# Fitting a minibinder to a Sphingomonas core-binding domain

The surface our binder covers is a stretch of helices and a neighboring loop, with aromatic and aliphatic side chains set among charged ones. It belongs to a core-binding (CB) domain-containing protein from an unclassified Sphingomonas.

The target: MQANAKGVAAGAGGRFELAFAAQFKGGASQPASALPPPDIRDMTPREMADYGFRLFGEGAIDIHTLHRFRRELIATAGTPAADIKMDFAAQARDRLAHLDEVFEPKSSTSYRSLRRLLDFARS

The starting minibinder, 77 residues in four helices: MSEKMELLLWIFRRMFGISDERFREFLEELAEEYRGASKEELERIIEEIFEENGIEPSPAAEHIKEQVAELVLERQQ

Computed backbone of the complex, before any changes:
């Protein structure tokens, strides 16, 4: 039986300093609704990742959709392209069109995360 | 490194201020100490760890908990 497992004792701060970090990271949960929503048709990869992070912290998107919001920042990391505006809605539409061409199930994580991203574009 | 691992490292750095090294140690400790635990048992353990470390319940914390449990299971087998 692992009901009295070490979860409480092991995580109580003896080996892990999570509590201090959580107290200092309140900014990661800033509401995305505090300002007008950004236009994902005109955002840099860095801005898109930051926006996705705030939406994820608010529970507006799941972690799979956060992957989509962050993917271009990973691809452009360390280059000037991370700070050049692009149209994420157009990119997502192109990706969905490809998934339709190869008969990707609409229930797949790939398909649903791209559709979810497009919910944040009003086109 | 898996895309899930890379994303969780990024999240832990930004949301909790946890270094990549410490996150890896956390995963290893969970994988060793709770060998044989189900995903649901791991999720409960992680939730308790989050609570004791000041992470308030939230939809984001729930997603993170689930993904961490999956990653621990992957490391065990």
């Amino acid at each position: 039986m692992q009901a009295n497992a070490k979860g409480v004792a092991a995580g109580a701060g003896g080996r892990f300093e999570l509590a201090f970090a959580a107290q200092f990271k309140g900014g990661a949960s800033q509401p995305a609704s505090a300002l007008p929503p950004p236009d994902i048709r005109d955002m840099t990869p860095r801005e898109m990742a930051d926006y996705g992070f705030r939406l994820f912290g608010e529970g507006a998107i799941d972690i799979h959709t956060l992957h989509r919001f962050r993917r271009e920042l990973i691809a452009t990391a360390g280059t000037p392209a991370a700070d050049i505006k692009m149209d994420f809605a157009a990119q997502a539409r192109d990706r969905l069109a490809h998934l339709d061409e190869v008969f990707e199930p609409k229930s797949s994580t790939s398909y649903r995360s791209l559709r979810r991203l497009l919910d944040f574009a009003r086109s | 490194m898996s895309e899930k691992m890379e994303l969780l490292l990024w999240i832990f750095r930004r949301m909790f201020g946890i270094s990549d090294e410490r996150f890896r140690e956390f995963l290893e400790e969970l994988a060793e100490e709770y060998r044989g635990a189900s995903k649901e048992e791991l999720e409960r353990i992680i939730e308790e760890i989050f609570e004791e470390n000041g992470i308030e319940p939230s939809p984001a914390a729930e997603h993170i908990k689930e993904q961490v449990a999956e990653l621990v299971l992957e490391r065990q087998q």

All structures and binding effects here are computed, not measured. Each design makes two swaps in the parent, the best binder so far. Residues are the binder's unless identified as the target's.

## Helix 1 and the edges of the interface

I11, in helix 1, rests against target F56, I63 and L66, while E33, in helix 2, grazes target R15. What is the effect of I11E with E33F? Strongly negative, by prediction. No reliable bound arrangement emerges, probably because a charge now faces a greasy patch, though the two swaps are not tested apart.

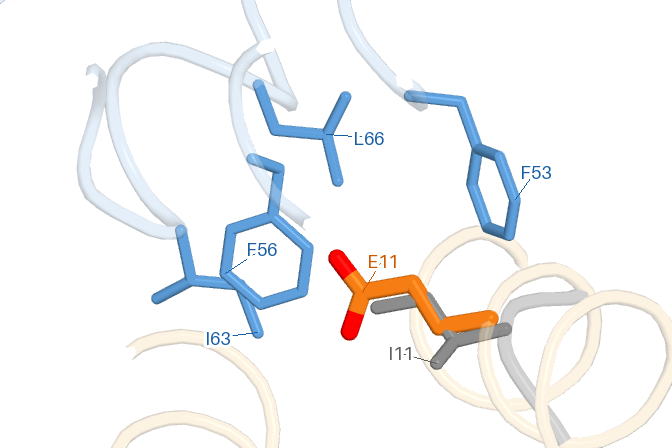
I11E on the parent's pose near target F53, F56, I63 and L66, with the old side chain gray, the new one orange and target residues blue. Dashes in these pictures mark polar contacts in a single prediction; the description keeps to bonds found in a majority of the models.

Loop residue Y34 brushes target A10, and P59, in helix 4, sits against target G59. How do Y34Q and P59L change binding? They leave predicted binding as is, and we keep the parent. Q34 has no lasting contact and L59 only skims target G59, suggesting that neither original contact contributes much.

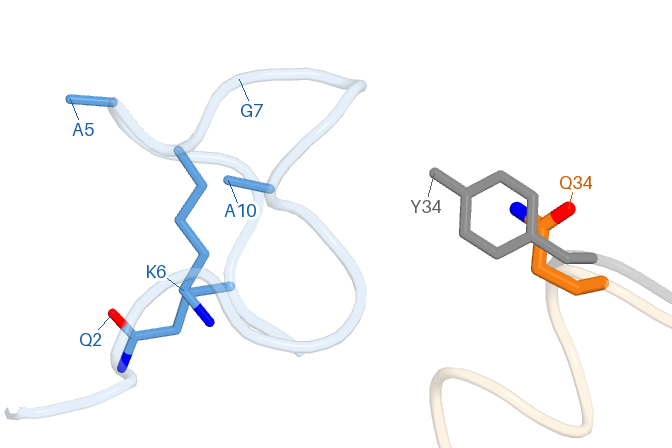
Y34Q with target K6, G7 and A10.

In helix 1, W10 lies across target A49, F53, L66 and R70, while R14 pairs with target D50 and leans on target F53. Is W10E with R14Q affinity-enhancing, affinity-reducing or neutral? Affinity-reducing, in the prediction. The binder cannot be placed with confidence, plausibly because it gives up both a broad ring and a salt bridge.

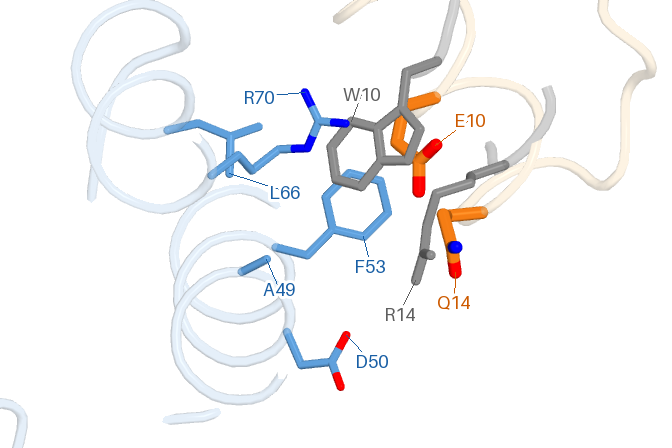
W10E and R14Q with target A49, D50, F53, L66 and R70.

## The middle helices and the target's loop

E33 grazes target R15, and I49, in helix 3, has no consistent partner. With E33Q and I49S, would binding get stronger? No, it is expected to stay about the same, so the parent stands. Q33 brushes target A12 and R15, and S49 target F16, touches probably too light to matter.

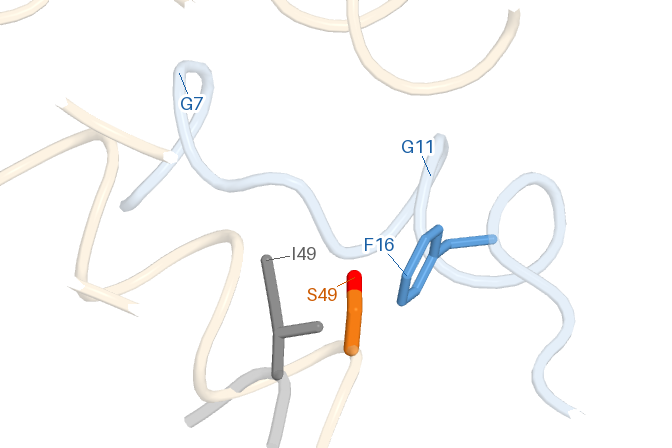
I49S with target G7, G11 and F16.

E6, in helix 1, forms a salt bridge with target R70, and E48, in helix 3, just reaches target G7. Do E6D and E48R make a weaker binder? No, a stronger one is predicted, and it becomes the parent. The shorter D6 keeps the bridge, R48 settles on target A9, and the binder shifts, bringing E29 against target F16 and H63 against target I63. That reseating may explain the gain.

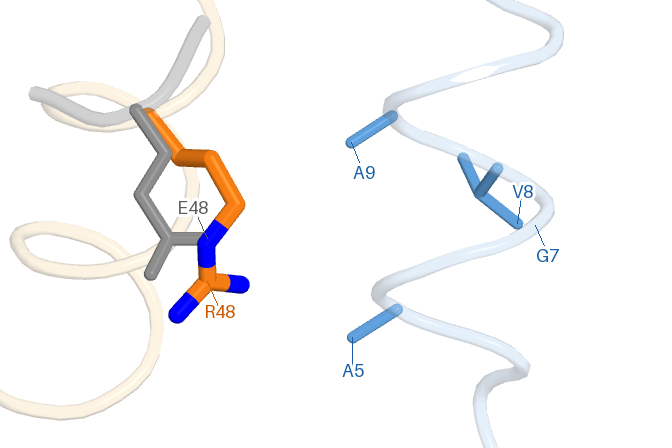
E48R with target G7, V8 and A9.

Binder F16, in helix 1, now skims target F20, A21 and F24, while E29, in helix 2, presses on target R15 and F16. Is F16R with E29H harmful or helpful? Harmful, the prediction suggests. R16 meets target F20, but H29 disengages, M15 leaves target F56, and E33 loses a salt bridge to target R15. A charge among aromatic rings may be displacing the binder.

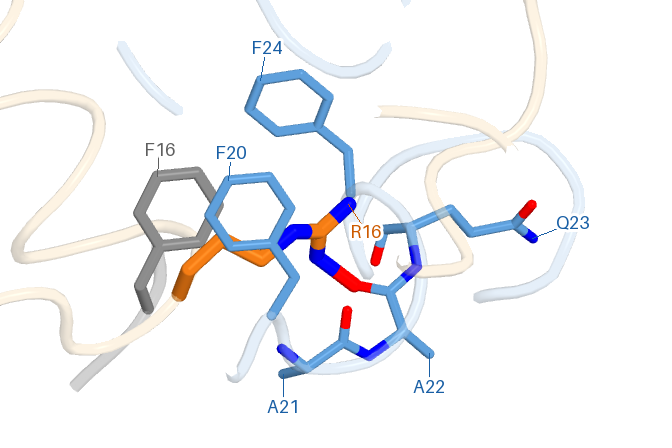
F16R with target F20, A21 and F24.

Loop residue I55 lightly touches target L18, and P59 still sits on target G59. What effect do I55L and P59I have? A large negative one on computed binding. L55 reaches target F20 and F24, but I59 only grazes target G59. As the binder moves, helix 2 loses contacts with target R15 and F16, and R22 approaches that arginine. These costs may outweigh the new packing.

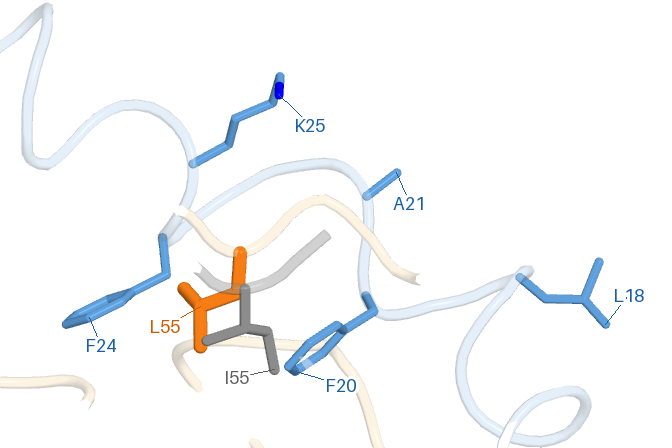
I55L with target L18, F20 and F24.

In this parent, E33 contacts target V8 and pairs with target R15, while I49 rests on target F16. What do E33R and I49T do to binding? They boost it in the prediction, and both carry forward. R33 has no stable partner and T49 barely reaches target F16, but the binder shifts so that its F16 and I55 meet target F20. That hydrophobic packing may be worth more than the lost bridge.

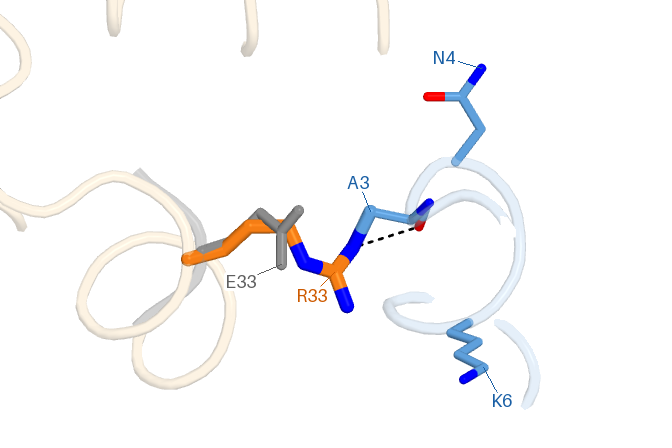
E33R, with the old binder laid onto the new pose, near target A3, N4 and K6.

## Helix 4, its preceding loop and helix 1

T49 skims target F16, and I64, in helix 4, lies against target F56. How should we classify T49I with I64K? Sharply affinity-reducing, by prediction. No dependable placement is found. Since earlier parents tolerate I49, the likelier cause is lysine's charge against the target's ring.

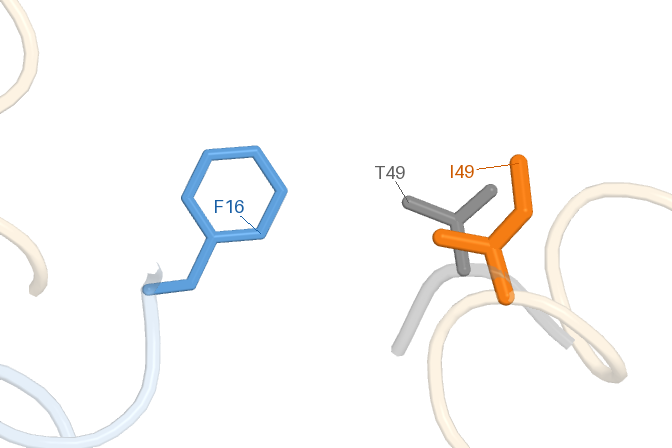
T49I on the parent's pose beside target F16.

R33 holds nothing steadily, while I55 rests on target F20. Would R33L and I55F strengthen binding? No, modelled binding weakens greatly instead. L33 remains unengaged and F55 still meets target F20, so the contacts do not explain the drop.

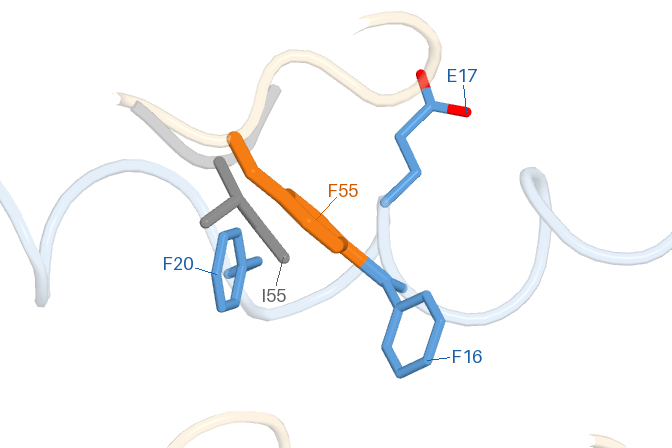
I55F, with the old binder laid onto the new pose, near target F16, E17 and F20.

L7, in helix 1, nestles against target I63 and L66, and R33 is still free. Do L7M and R33D weaken the binder? Yes, it is predicted to be weaker. The pose shifts, M7 adds target H67 and R70 to the old partners, and D33 finds none. The cause is unclear, but notice that touching more residues need not mean fitting better.

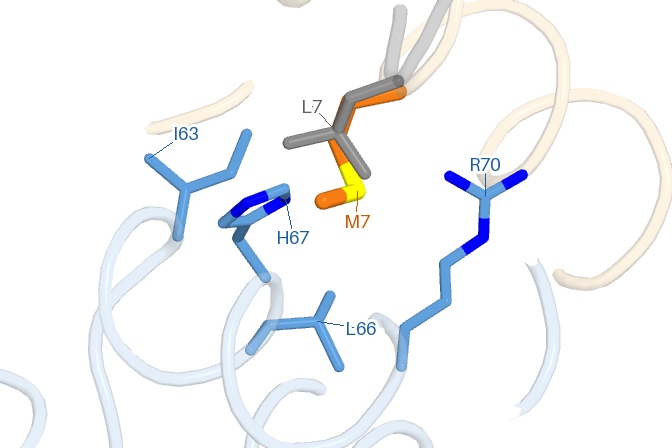
L7M with target I63, L66, H67 and R70.

In helix 4, H63 touches target F56, D62 and I63, and Q67 also meets target I63. Is H63Q with Q67Y harmful or helpful? Helpful, as computed, and this is our new parent. Both keep their packing as the binder resettles. Q63 adds a hydrogen bond to the backbone of target I63, and Y67 adds one to target H67. Either or both may anchor the helix more precisely.

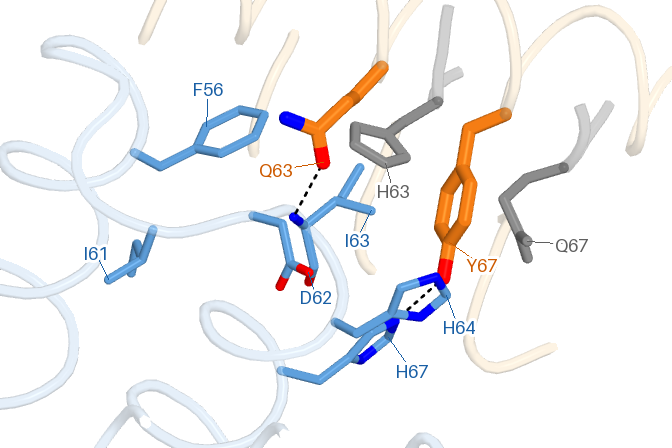
H63Q and Q67Y with target F56, D62, I63 and H67.

N53, in helix 3, brushes target L18 and F20, and A60, in helix 4, sits on target F56. What is the effect of N53M with A60Y? Very negative for predicted binding. M53 meets target F20 and A21, and Y60 covers target F56 and G57, but Q63 loses target F56 and M15 loses target F24. The added bulk may lever the binder out of place.

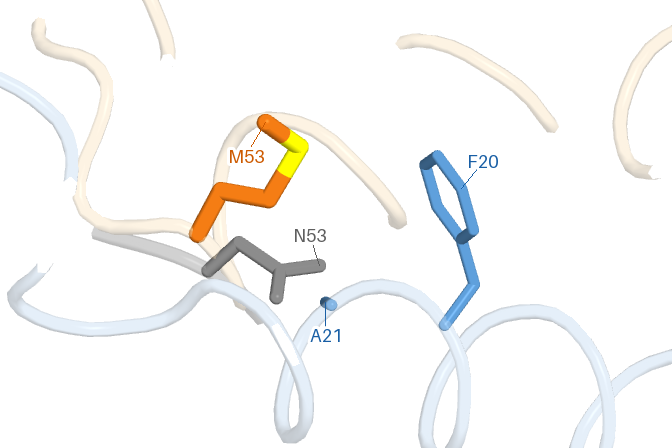
N53M, with the old binder laid onto the new pose, beside target F20 and A21.

## Aromatic contacts and helix 2

W10 still spans target A49, F53, L66 and R70, while E52, in helix 3, grazes target G11 and A12. How do W10I and E52R change binding? They are predicted to erode it severely. I10 only skims target R70, and R52 gains a salt bridge to target E17, which apparently cannot make up for the missing ring.

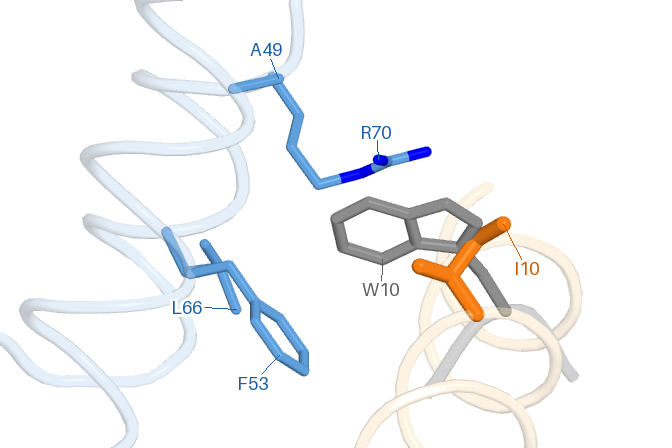
W10I with target A49, F53, L66 and R70.

R22, in helix 2, just reaches target E17, and I64 lies on target F56. Does R22K with I64Y enhance affinity, reduce it or neither? It reduces computed affinity. K22 brushes target F16 and Y64 keeps target F56, but M15 loses target F24. Tyrosine may be too bulky or polar here.

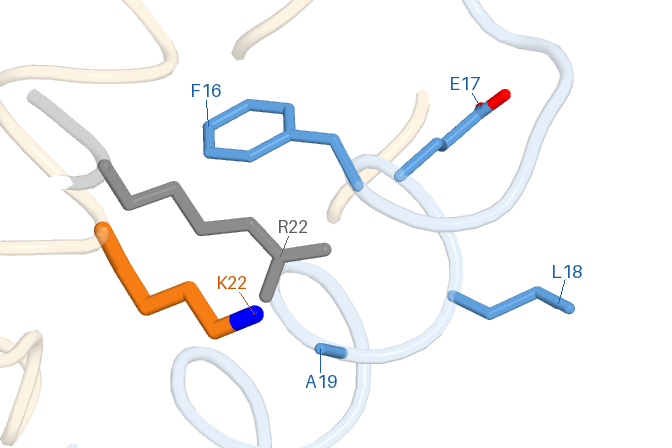
R22K with target F16, E17 and L18.

In helix 2, E25 has no regular partner and E29 now only grazes target R15. Would E25G and E29D tighten binding? No, it should stay about the same by prediction, and the parent remains. G25 is unengaged and D29 skims target V8, so these positions seem peripheral in this pose.

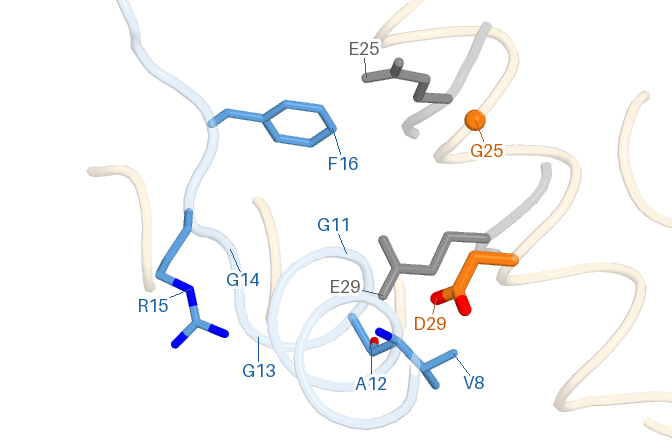
E29D and E25G with target V8, R15 and F16.

R22 lightly touches target E17, and its helix neighbor F26 has no lasting contact. Do R22K and F26Y make a weaker binder? No, predicted binding is essentially unchanged, and we keep the parent. K22 is free, and Y26 meets target F16 without evident benefit. This tolerance of R22K points to I64Y as the earlier problem.

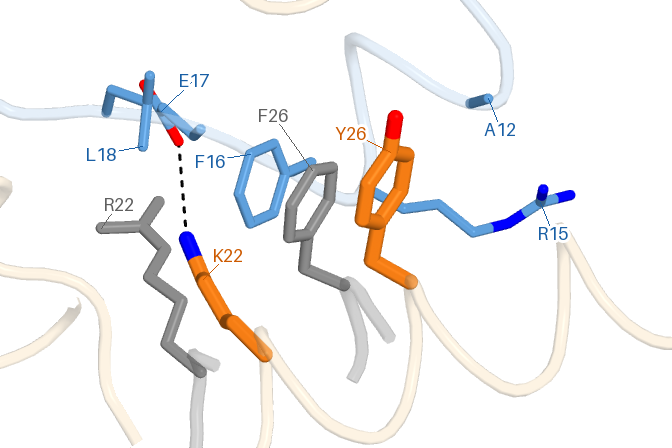
R22K and F26Y with target R15, F16 and E17.

D6 pairs with target R70, and binder F16 lies against target F20 and F24. Is D6Y with F16L harmful or helpful? Very harmful, according to the prediction. Y6 merely brushes target R70, L16 keeps only target F20, and M15 leaves target F56 as the pose shifts. The lost bridge and the thinner packing could both contribute.

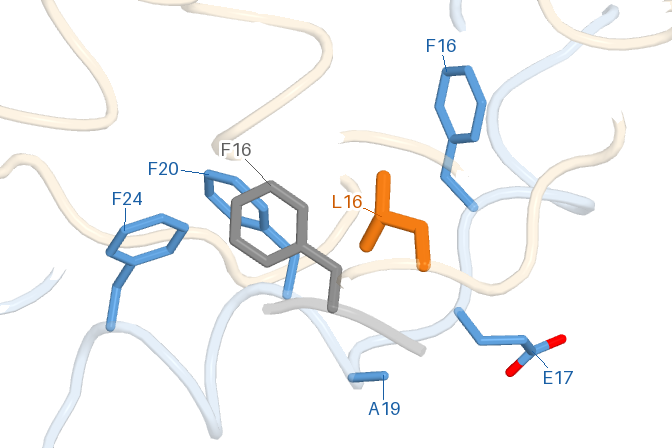
F16L with target F20 and F24.

## The interface as a whole

The best design carries E6D, E33R, E48R, I49T, H63Q and Q67Y, and its predicted binding is far better than that of the start, with a confidently modelled interface.

Its sequence: MSEKMDLLLWIFRRMFGISDERFREFLEELAERYRGASKEELERIIERTFEENGIEPSPAAEQIKEYVAELVLERQQ

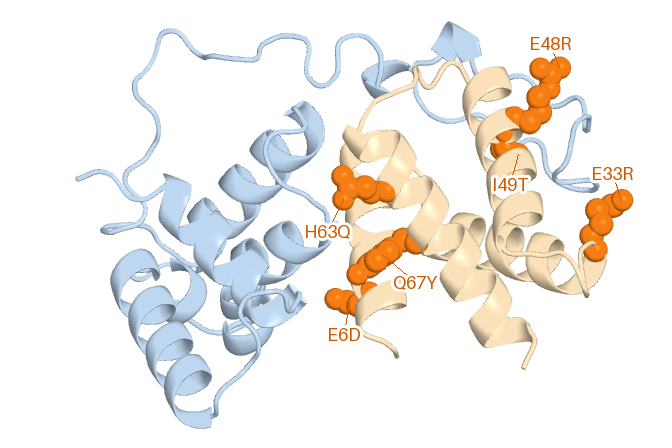
The final complex, with the target pale blue, the binder pale orange and side chains that differ from the start as orange spheres.

What does this target want? Because swaps come in pairs, each position's role is an inference. The predictions favor a hydrophobic face on helix 1: L7 and I11 by target L66, tryptophan at 10 over target F53, and M15 and F16 against the cluster of target F20, F24, F53 and F56. Complementary charges flank it, with an acid at 6 for target R70 and arginine at 14 for target D50.

They also favor isoleucine at 55 by target F20 and F24, compact A60 and aliphatic I64 on target F56, and side chains at 63 and 67 that both pack and hydrogen bond. Positions 22, 25 and 26 look more forgiving. The predictions disfavor charges at 10, 11, 16 or 64, smaller replacements for the rings at 10 and 16, and bulky rings at 55, 60 or 64.